# A nanobody against a Brucella RapZ C-terminal domain-containing protein

The target is a RapZ C-terminal domain-containing protein from Brucella, and the sequence here may be just one domain of it. The site combines a strand, a helical surface and nearby loops.

Target sequence: MGLVMYKIMSFGFKYSRPRDIAVIDVRDMRNPHNNMRLRPLTGKDKAVQEFVRKDAQYEQIFDSAAHKLNETGSLAFGCLGGRHRSVAMAELLAAYLRSRGQEVLVIHRELGRFNSPIS

Starting nanobody (VHH): EVQLAESGGGLVEPGGSLRLSCAASGRPVSSMNMGWGRQAPGKQRELVATINTAGVTKYVDSVKGRFTISRDNAKNTVYLQMNSLKPEDTAVYYCNALYTNSEGTLVSSWGQGTQVTVSS

Modelled complex:
Amino acid sequence: MGLVMYKIMSFGFKYSRPRDIAVIDVRDMRNPHNNMRLRPLTGKDKAVQEFVRKDAQYEQIFDSAAHKLNETGSLAFGCLGGRHRSVAMAELLAAYLRSRGQEVLVIHRELGRFNSPIS
Amino acid sequence: EVQLAESGGGLVEPGGSLRLSCAASGRPVSSMNMGWGRQAPGKQRELVATINTAGVTKYVDSVKGRFTISRDNAKNTVYLQMNSLKPEDTAVYYCNALYTNSEGTLVSSWGQGTQVTVSS
Repeated sequence: MGLVMYKIMSFGFKYSRPRDIAVIDVRDMRNPHNNMRLRPLTGKDKAVQEFVRKDAQYEQIFDSAAHKLNETGSLAFGCLGGRHRSVAMAELLAAYLRSRGQEVLVIHRELGRFNSPIS
Repeated sequence: EVQLAESGGGLVEPGGSLRLSCAASGRPVSSMNMGWGRQAPGKQRELVATINTAGVTKYVDSVKGRFTISRDNAKNTVYLQMNSLKPEDTAVYYCNALYTNSEGTLVSSWGQGTQVTVSS
């Protein structure tokens, strides 16, 4: 267990779905993009994380994600653009696990898409 | 994959009771995390009662002791018994399901809602 690192990915469904990893679809959560103050931010920003934490489905999704991650060692959160909801969920789950002494690798697949066309 | 149809809303006086029903199709309610959310005008939707696949229930503080979620697996239906209703309970109430679909993806679904109005 001490050599095993949990892996949490965030991605956008408007791009390709990642393969060979359990997927949690968070597109049904409230979209921070509809909030003018949150739109230019990402899920790494505390304001976006707090917005996501207050979503009606947050606790159910978080608990299911934690259980799945324990089973498989890895999972991916997906929202439409891969910048807000999926990123926030990944950060919040990682923070929780790290507070419990777990090693967690977090990969935000879409945050490196500067000036990229939408595929 | 899952279809959810709410019923049982209406107009009721403060202190009254209503029972909401959520008929599910496409999957057994026993295989999903089920819940009831509500959205009042100008407010964010909040999930007020849930029942997981093991039958464990949870409630937000504002409805504890007044609302009871239950399910009838034979009828594939989830209920919300609402007692001691208050004007602040006025909202559209939505049934919610969280489940793993045929692709192995954890997804959620909401019904179209039923209006509950508590007014004197």

All structures here come from a model, and the effects on binding are predicted from them, not measured. Numbering is sequential along each chain and follows no antibody scheme.

Each step makes replacements in the reference, meaning the best binder so far. Replaced residues always belong to the binder.

## The target's Arg17 loop and helical surface

Step 1. Binder Glu103, in CDR3, only grazes target Arg17. Is Glu103→Asp likely to hurt the interaction?

Result: No, predicted binding stays about the same, and the reference is unchanged. Asp103 makes a salt bridge and a backbone hydrogen bond with Arg17, but these apparently bring little net benefit.

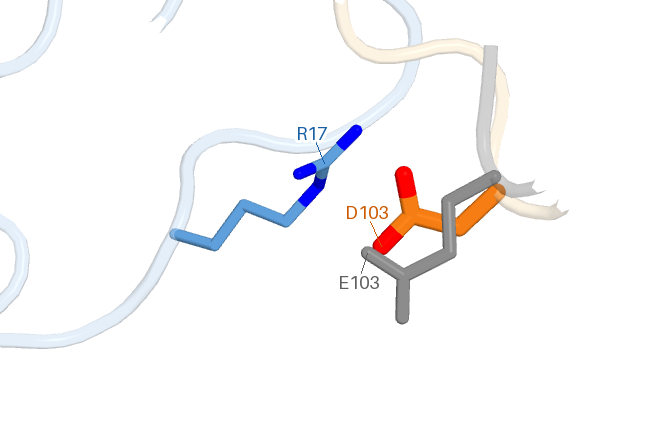
Glu103→Asp beside target Arg17, with the old side chain gray, the new one orange and target residues blue. Only one of the repeated predictions is pictured each time, with dashes for its possible hydrogen bonds; the text counts only contacts that most of the models share.

Step 2. Thr50, in CDR2, lightly touches target Gln60. Which way does affinity move with Thr50→Leu?

Result: Sharply downward, in the prediction. The model cannot place the binder reliably, perhaps because the larger, nonpolar leucine fits poorly beside Gln60.

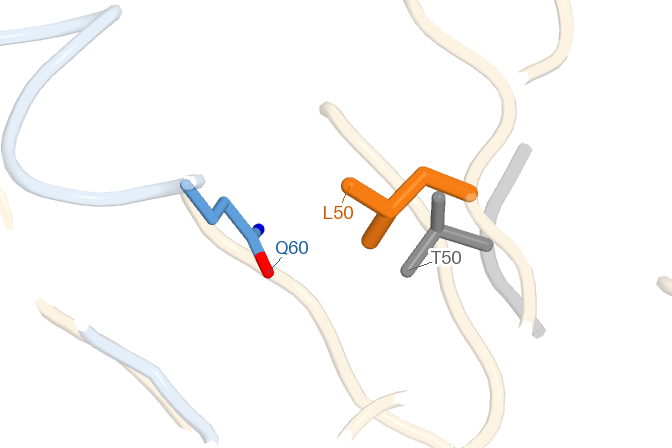
Thr50→Leu beside target Gln60.

## CDR3 along the strand and helix

Step 3. In CDR3, Thr105 hydrogen-bonds to target Arg17 and rests on Val23 and Asp25. Leu106 pairs its backbone with target Val23 and Asp25 and lies against Ile24, while Ser109 brushes target Asp28. Does Thr105→Leu + Leu106→Gly + Ser109→Gly leave binding better or worse?

Result: Far worse, as modelled, with no dependable pose. Two flexible glycines and the loss of threonine's hydroxyl may loosen the strand pairing, though their effects cannot be separated.

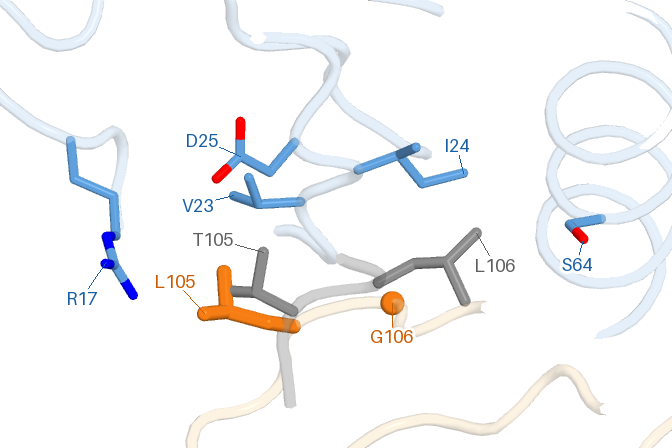
Thr105→Leu + Leu106→Gly with target Arg17, Val23, Ile24 and Asp25.

Step 4. Leu98, in CDR3, nestles against target Gln60 and Ile61. Is Leu98→Ile likely to hurt the interaction?

Result: Yes, predicted binding suffers greatly. Ile98 still meets Gln60 but loses Ile61. The two side chains are isomers, so the position of the branch probably matters here.

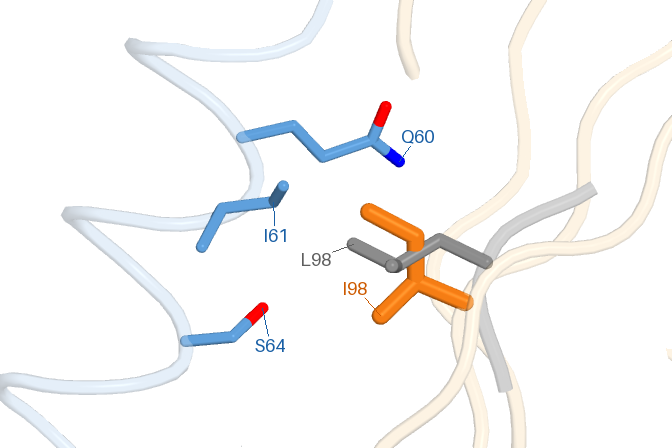
Leu98→Ile with target Gln60, Ile61 and Ser64.

Step 5. Leu106 pairs with the target strand and covers Ile24, and its neighbour Val107 leans on target Asp25. Which way does affinity move with Leu106→Ile + Val107→Thr?

Result: Upward, by prediction, and both replacements enter the reference. Ile106 keeps the strand contacts and also reaches target Lys68. Thr107 only skims Asp25, and binder Asn96 gains a hydrogen bond to target Gln57. The added contacts may explain the gain, but neither replacement is tested alone.

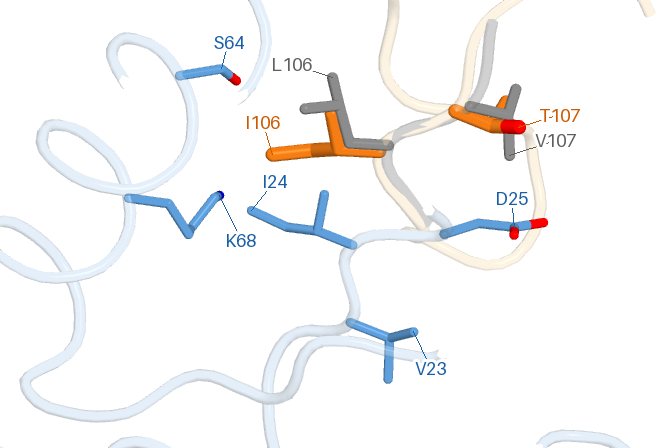
Leu106→Ile + Val107→Thr with target Val23, Ile24, Asp25 and Lys68.

Step 6. Leu98 contacts target Gln60 and Ile61, Glu103 now has a backbone hydrogen bond to target Arg17, and Ile106 holds the strand. Is binding better or worse with Leu98→Asp + Glu103→Leu + Ile106→Val?

Result: Predicted binding is far worse, and no trustworthy complex emerges. One plausible cause is the cost of burying a charge beside nonpolar Ile61.

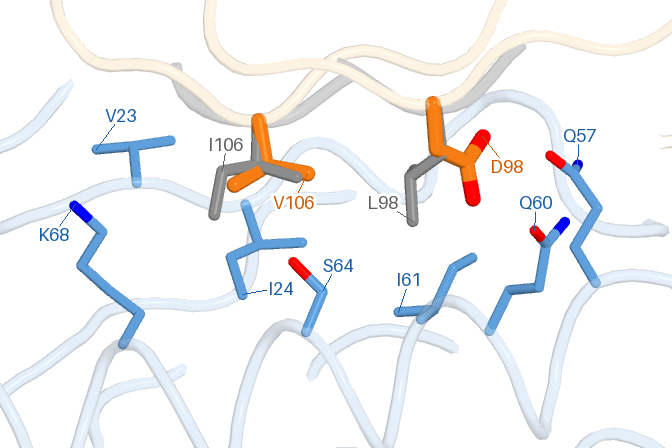
Leu98→Asp + Ile106→Val laid onto the reference pose, with target Ile24, Gln60, Ile61 and Lys68.

Step 7. Asn33, in CDR1, just reaches target Gln60, while Ile106 sits against target Ile24 and Lys68. Is Asn33→Tyr + Ile106→Leu likely to hurt the interaction?

Result: Yes, the predicted loss is large, and the pose is uncertain. The contacts do not explain this, since the starting design accommodates Leu106.

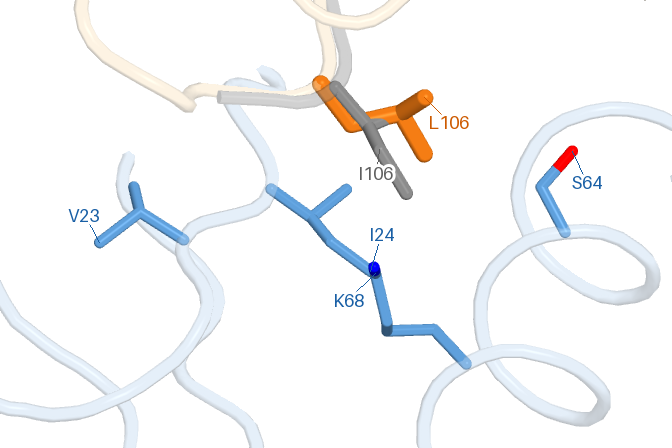
Ile106→Leu with target Val23, Ile24, Ser64 and Lys68.

## Between target Asp28 and Gln57

Step 8. Ser108, in CDR3, hydrogen-bonds to both target Asp28 and Gln57. Which way does affinity move with Ser108→Glu?

Result: Computed affinity drops steeply, and the binder finds no convincing position. Glutamate probably brings too much length, along with a negative charge that Asp28 repels.

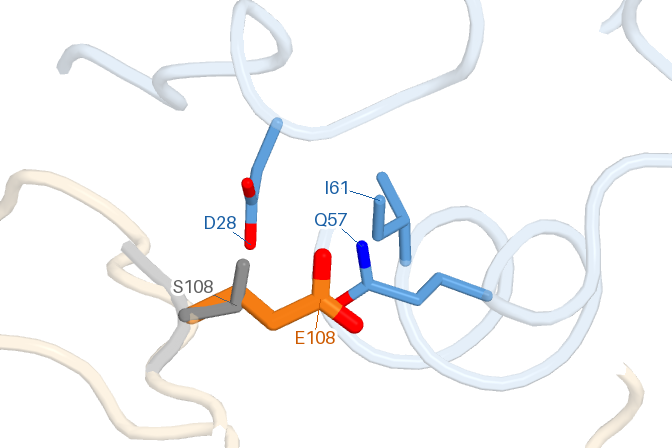
Ser108→Glu laid onto the reference pose, with target Asp28, Gln57 and Ile61.

Step 9. Lys58, in CDR2, grazes target Asp63, Ile106 pairs with the strand, and Ser108 links target Asp28 and Gln57. Does Lys58→Tyr + Ile106→Pro + Ser108→Leu leave binding better or worse?

Result: Far worse in the model, which gives no reliable arrangement. Proline lacks the backbone NH used in strand pairing and leucine lacks serine's hydroxyl, so either could contribute.

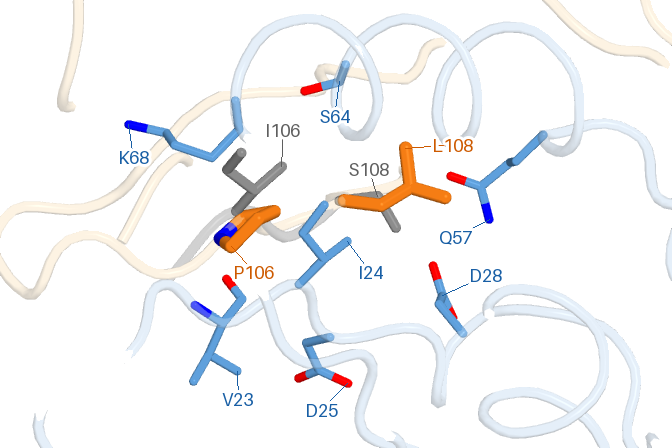
Ile106→Pro + Ser108→Leu laid onto the reference pose, with target Val23, Asp25, Asp28 and Gln57.

Step 10. Glu103 bonds to target Arg17, Ile106 touches target Ile24 and Lys68, and Ser108 bonds to target Asp28 and Gln57. Is Glu103→Ile + Ile106→Lys + Ser108→Gly likely to hurt the interaction?

Result: Yes, it is predicted to hurt badly, leaving the pose unresolved. Lysine may be repelled by Lys68, and glycine offers no side chain for hydrogen bonding.

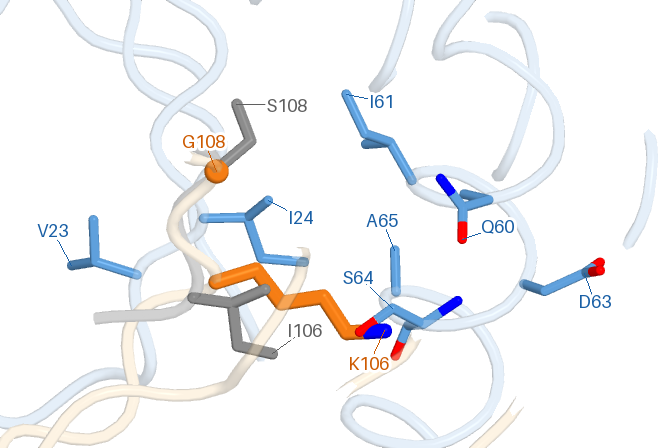
Ile106→Lys + Ser108→Gly laid onto the reference pose, with target Val23, Ile24, Ile61 and Ser64.

## Around target Gln60 and the neighbouring strand

Step 11. Asn33 makes glancing contact with target Gln60, while binder Asn52 and Thr57, in CDR2, have no lasting target contact. Which way does affinity move with Asn33→Gln + Asn52→Ser + Thr57→Ile?

Result: Predicted affinity rises, and all three are carried forward. Gln33 hydrogen-bonds to Gln60, while Ser52 and Ile57 still lack steady target partners. Binder Lys58 gains a salt bridge to target Asp63, Thr107 a hydrogen bond to target Asp25, and Trp110 one to target Gln57, which loses its bond to Asn96. Glutamine's longer reach may help, but its share is not isolated.

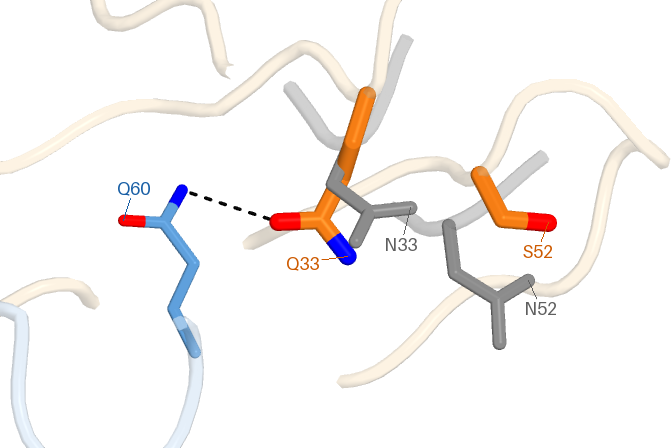
Asn33→Gln + Asn52→Ser with target Gln60.

Step 12. Leu98 now rests on target Gln60, and Ser108 still bridges target Asp28 and Gln57. Is binding better or worse with Leu98→Ser + Ser108→Asp?

Result: Far worse by prediction, with no credible placement. Serine probably leaves a gap against the helix, while aspartate would put a like charge beside Asp28.

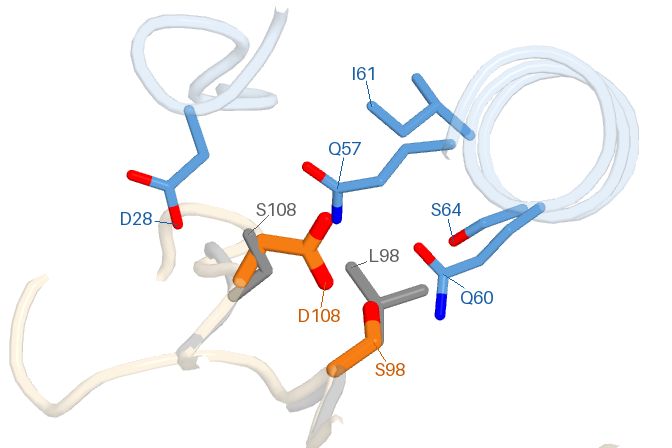
Leu98→Ser + Ser108→Asp laid onto the reference pose, with target Asp28, Gln57, Gln60 and Ile61.

Step 13. Leu98 lies against target Gln60. Is Leu98→Ile likely to hurt the interaction in this updated reference?

Result: Yes, modelled binding again falls heavily. Ile98 still touches Gln60, but binder Gln33 and Asn96 lose their hydrogen bonds to it, with Gln33 merely resting there. Trp110 loses its bond to target Gln57. Branching nearer the backbone seems to disturb the surrounding fit.

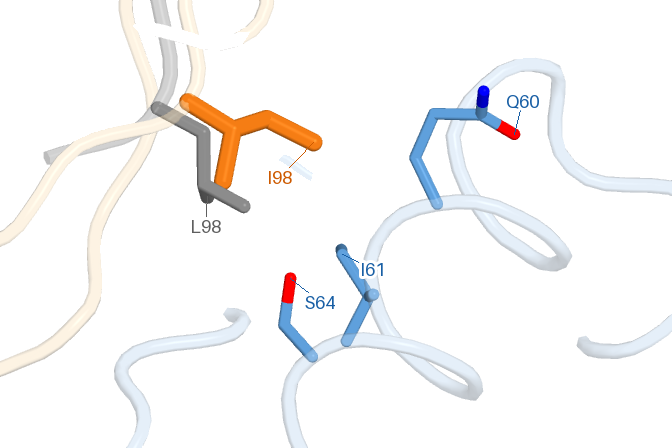
Leu98→Ile with target Gln60, Ile61 and Ser64.

Step 14. Asn96, in CDR3, hydrogen-bonds to target Gln60. Which way does affinity move with Asn96→Thr?

Result: Far downward, as computed. Thr96 has no steady target contact, and the hydrogen bonds from binder Gln33 to Gln60 and from Trp110 to target Gln57 disappear. Asparagine's amide appears to support a wider polar network.

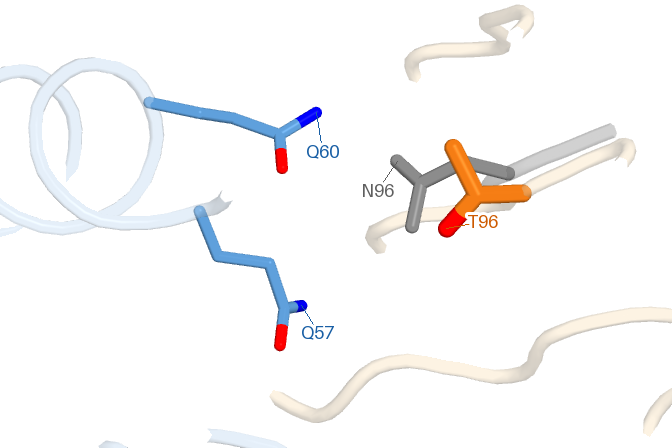
Asn96→Thr with target Gln57 and Gln60.

Step 15. Leu98 meets target Gln60, and Ile106 fits against target Ile24 and Lys68. Does Leu98→Asn + Ile106→Trp leave binding better or worse?

Result: Expected binding is far worse, and the model settles on no clear pose. Asparagine gives up nonpolar packing, and tryptophan may be too bulky beside the strand.

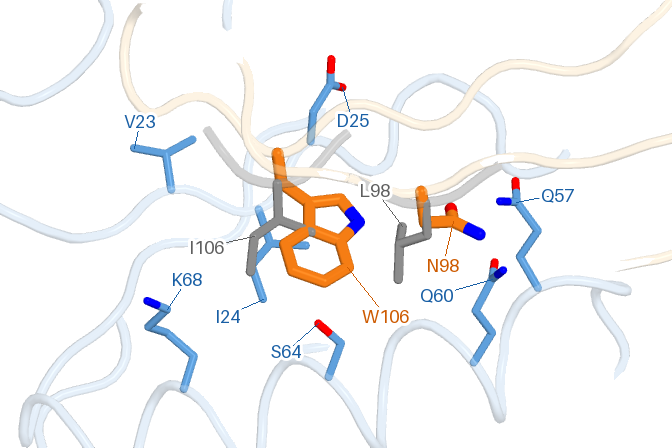
Leu98→Asn + Ile106→Trp laid onto the reference pose, with target Ile24, Gln60, Ser64 and Lys68.

Step 16. Asn96 bonds to target Gln60, Gly104 in CDR3 skims target Arg17 and Val23, and Ile106 contacts the strand and target Lys68. Is Asn96→Tyr + Gly104→Leu + Ile106→His likely to hurt the interaction?

Result: Yes, the predicted damage is large. Tyr96 leaves Gln60 to lie against and hydrogen-bond with target Gln57, which loses its bond to binder Trp110. Leu104 adds no real contact. His106 keeps the strand contacts and bonds to target Ser64 but loses Lys68. The new bonds apparently cannot make up for the contacts lost.

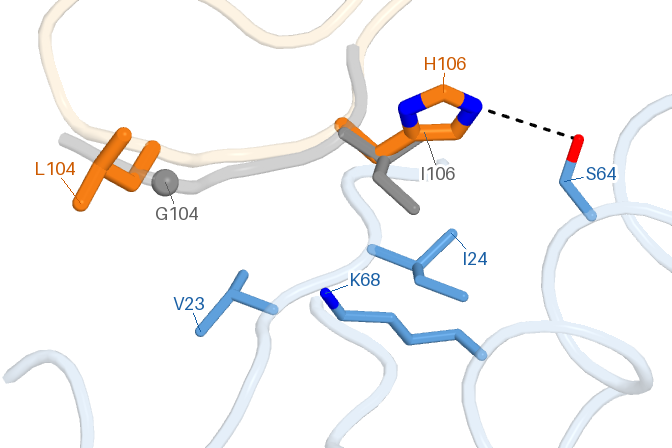
Gly104→Leu + Ile106→His with target Val23, Ile24, Ser64 and Lys68.

Step 17. Gln33 hydrogen-bonds to target Gln60. Which way does affinity move with Gln33→Tyr?

Result: Upward in the prediction, and Tyr33 joins the reference. It lies across target Gln60 and Asp63, with a backbone hydrogen bond to the first and a hydrogen bond to the second. Binder Leu47 gains contact with target Gln57, and Leu98 regains target Ile61. A broad ring tipped with a hydroxyl probably suits this polar helix. Tyrosine also appears in step 7, so that loss likely depends on the accompanying residues.

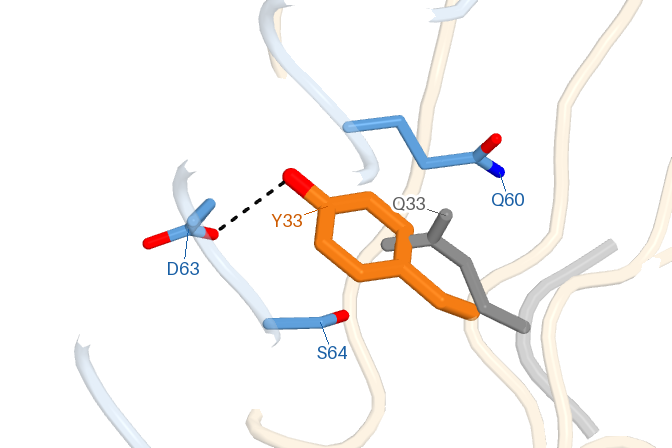
Gln33→Tyr with target Gln60, Asp63 and Ser64.

Step 18. Tyr33 spans target Gln60 and Asp63, Gly104 brushes target Arg17 and Val23, and Ile106 holds the strand and touches target Lys68. Is binding better or worse with Tyr33→Gly + Gly104→Asp + Ile106→Phe?

Result: Predicted binding is far worse, and the pose shifts. Gly33 scarcely reaches Gln60. Asp104 touches target Ala22, pairs its backbone with Val23 and forms a salt bridge with Lys68. Phe106 keeps the strand pairing and contacts target Ile24, Ile61 and Ser64. Other contacts form along the helix, but binder Leu47 and Asn96 lose theirs with Gln60, and Leu98 loses Ile61. These losses, with the missing ring, may outweigh the gains.

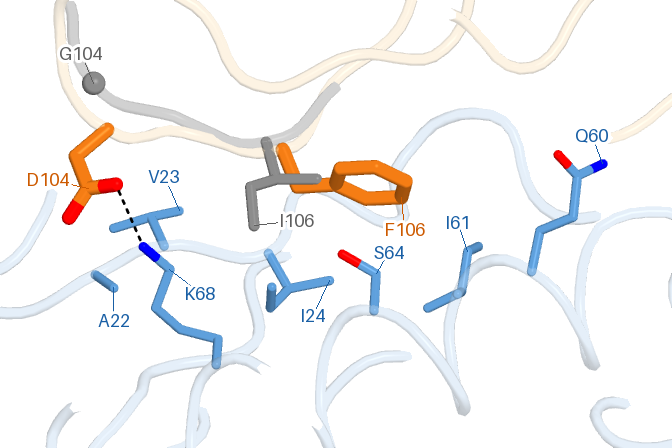
Gly104→Asp + Ile106→Phe with target Ala22, Val23, Ile24, Ile61, Ser64 and Lys68.

## The whole interface

The best design comes from step 17 and is predicted to bind far better than the start, with a confidently modelled interface. It carries Asn33→Tyr + Asn52→Ser + Thr57→Ile + Leu106→Ile + Val107→Thr.

Final sequence: EVQLAESGGGLVEPGGSLRLSCAASGRPVSSMYMGWGRQAPGKQRELVATISTAGVIKYVDSVKGRFTISRDNAKNTVYLQMNSLKPEDTAVYYCNALYTNSEGTITSSWGQGTQVTVSS

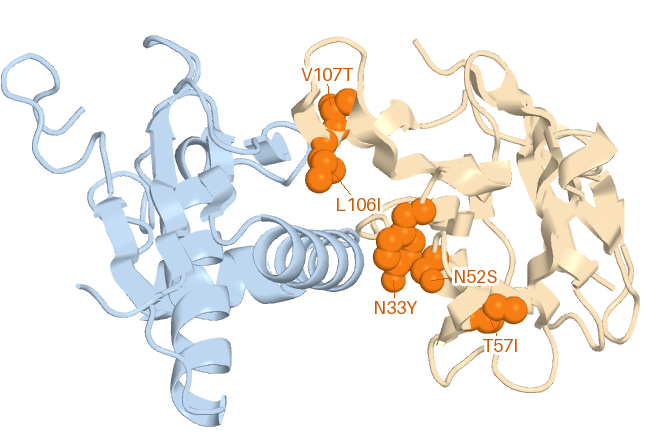
The final complex, with the target pale blue, the binder pale orange and side chains that differ from the start as orange spheres.

Along the target strand, the predictions favor a CDR3 backbone paired with Val23 and Asp25, and a medium-sized nonpolar side chain, isoleucine, at binder position 106 against target Ile24 and Lys68. Small hydroxyl side chains flank it, with Thr105 bonding to target Arg17 and Ser108 to target Asp28.

On the helix, they favor surrounding target Gln60 with tyrosine's ring at binder position 33, asparagine's amide at 96 and leucine's particular shape at 98. The framework adds contacts that no replacement tests: Leu47 and Trp110 against the helical surface, and Gln44 bonded to target Arg30.

The predictions most clearly disfavor leucine at binder position 50, threonine at 96, isoleucine at 98 and glutamate at 108, each tested alone. Evidence from combined replacements also argues, less firmly, against polar residues at 98, giving up serine at 108, and glycine, proline, lysine or aromatic rings at 106.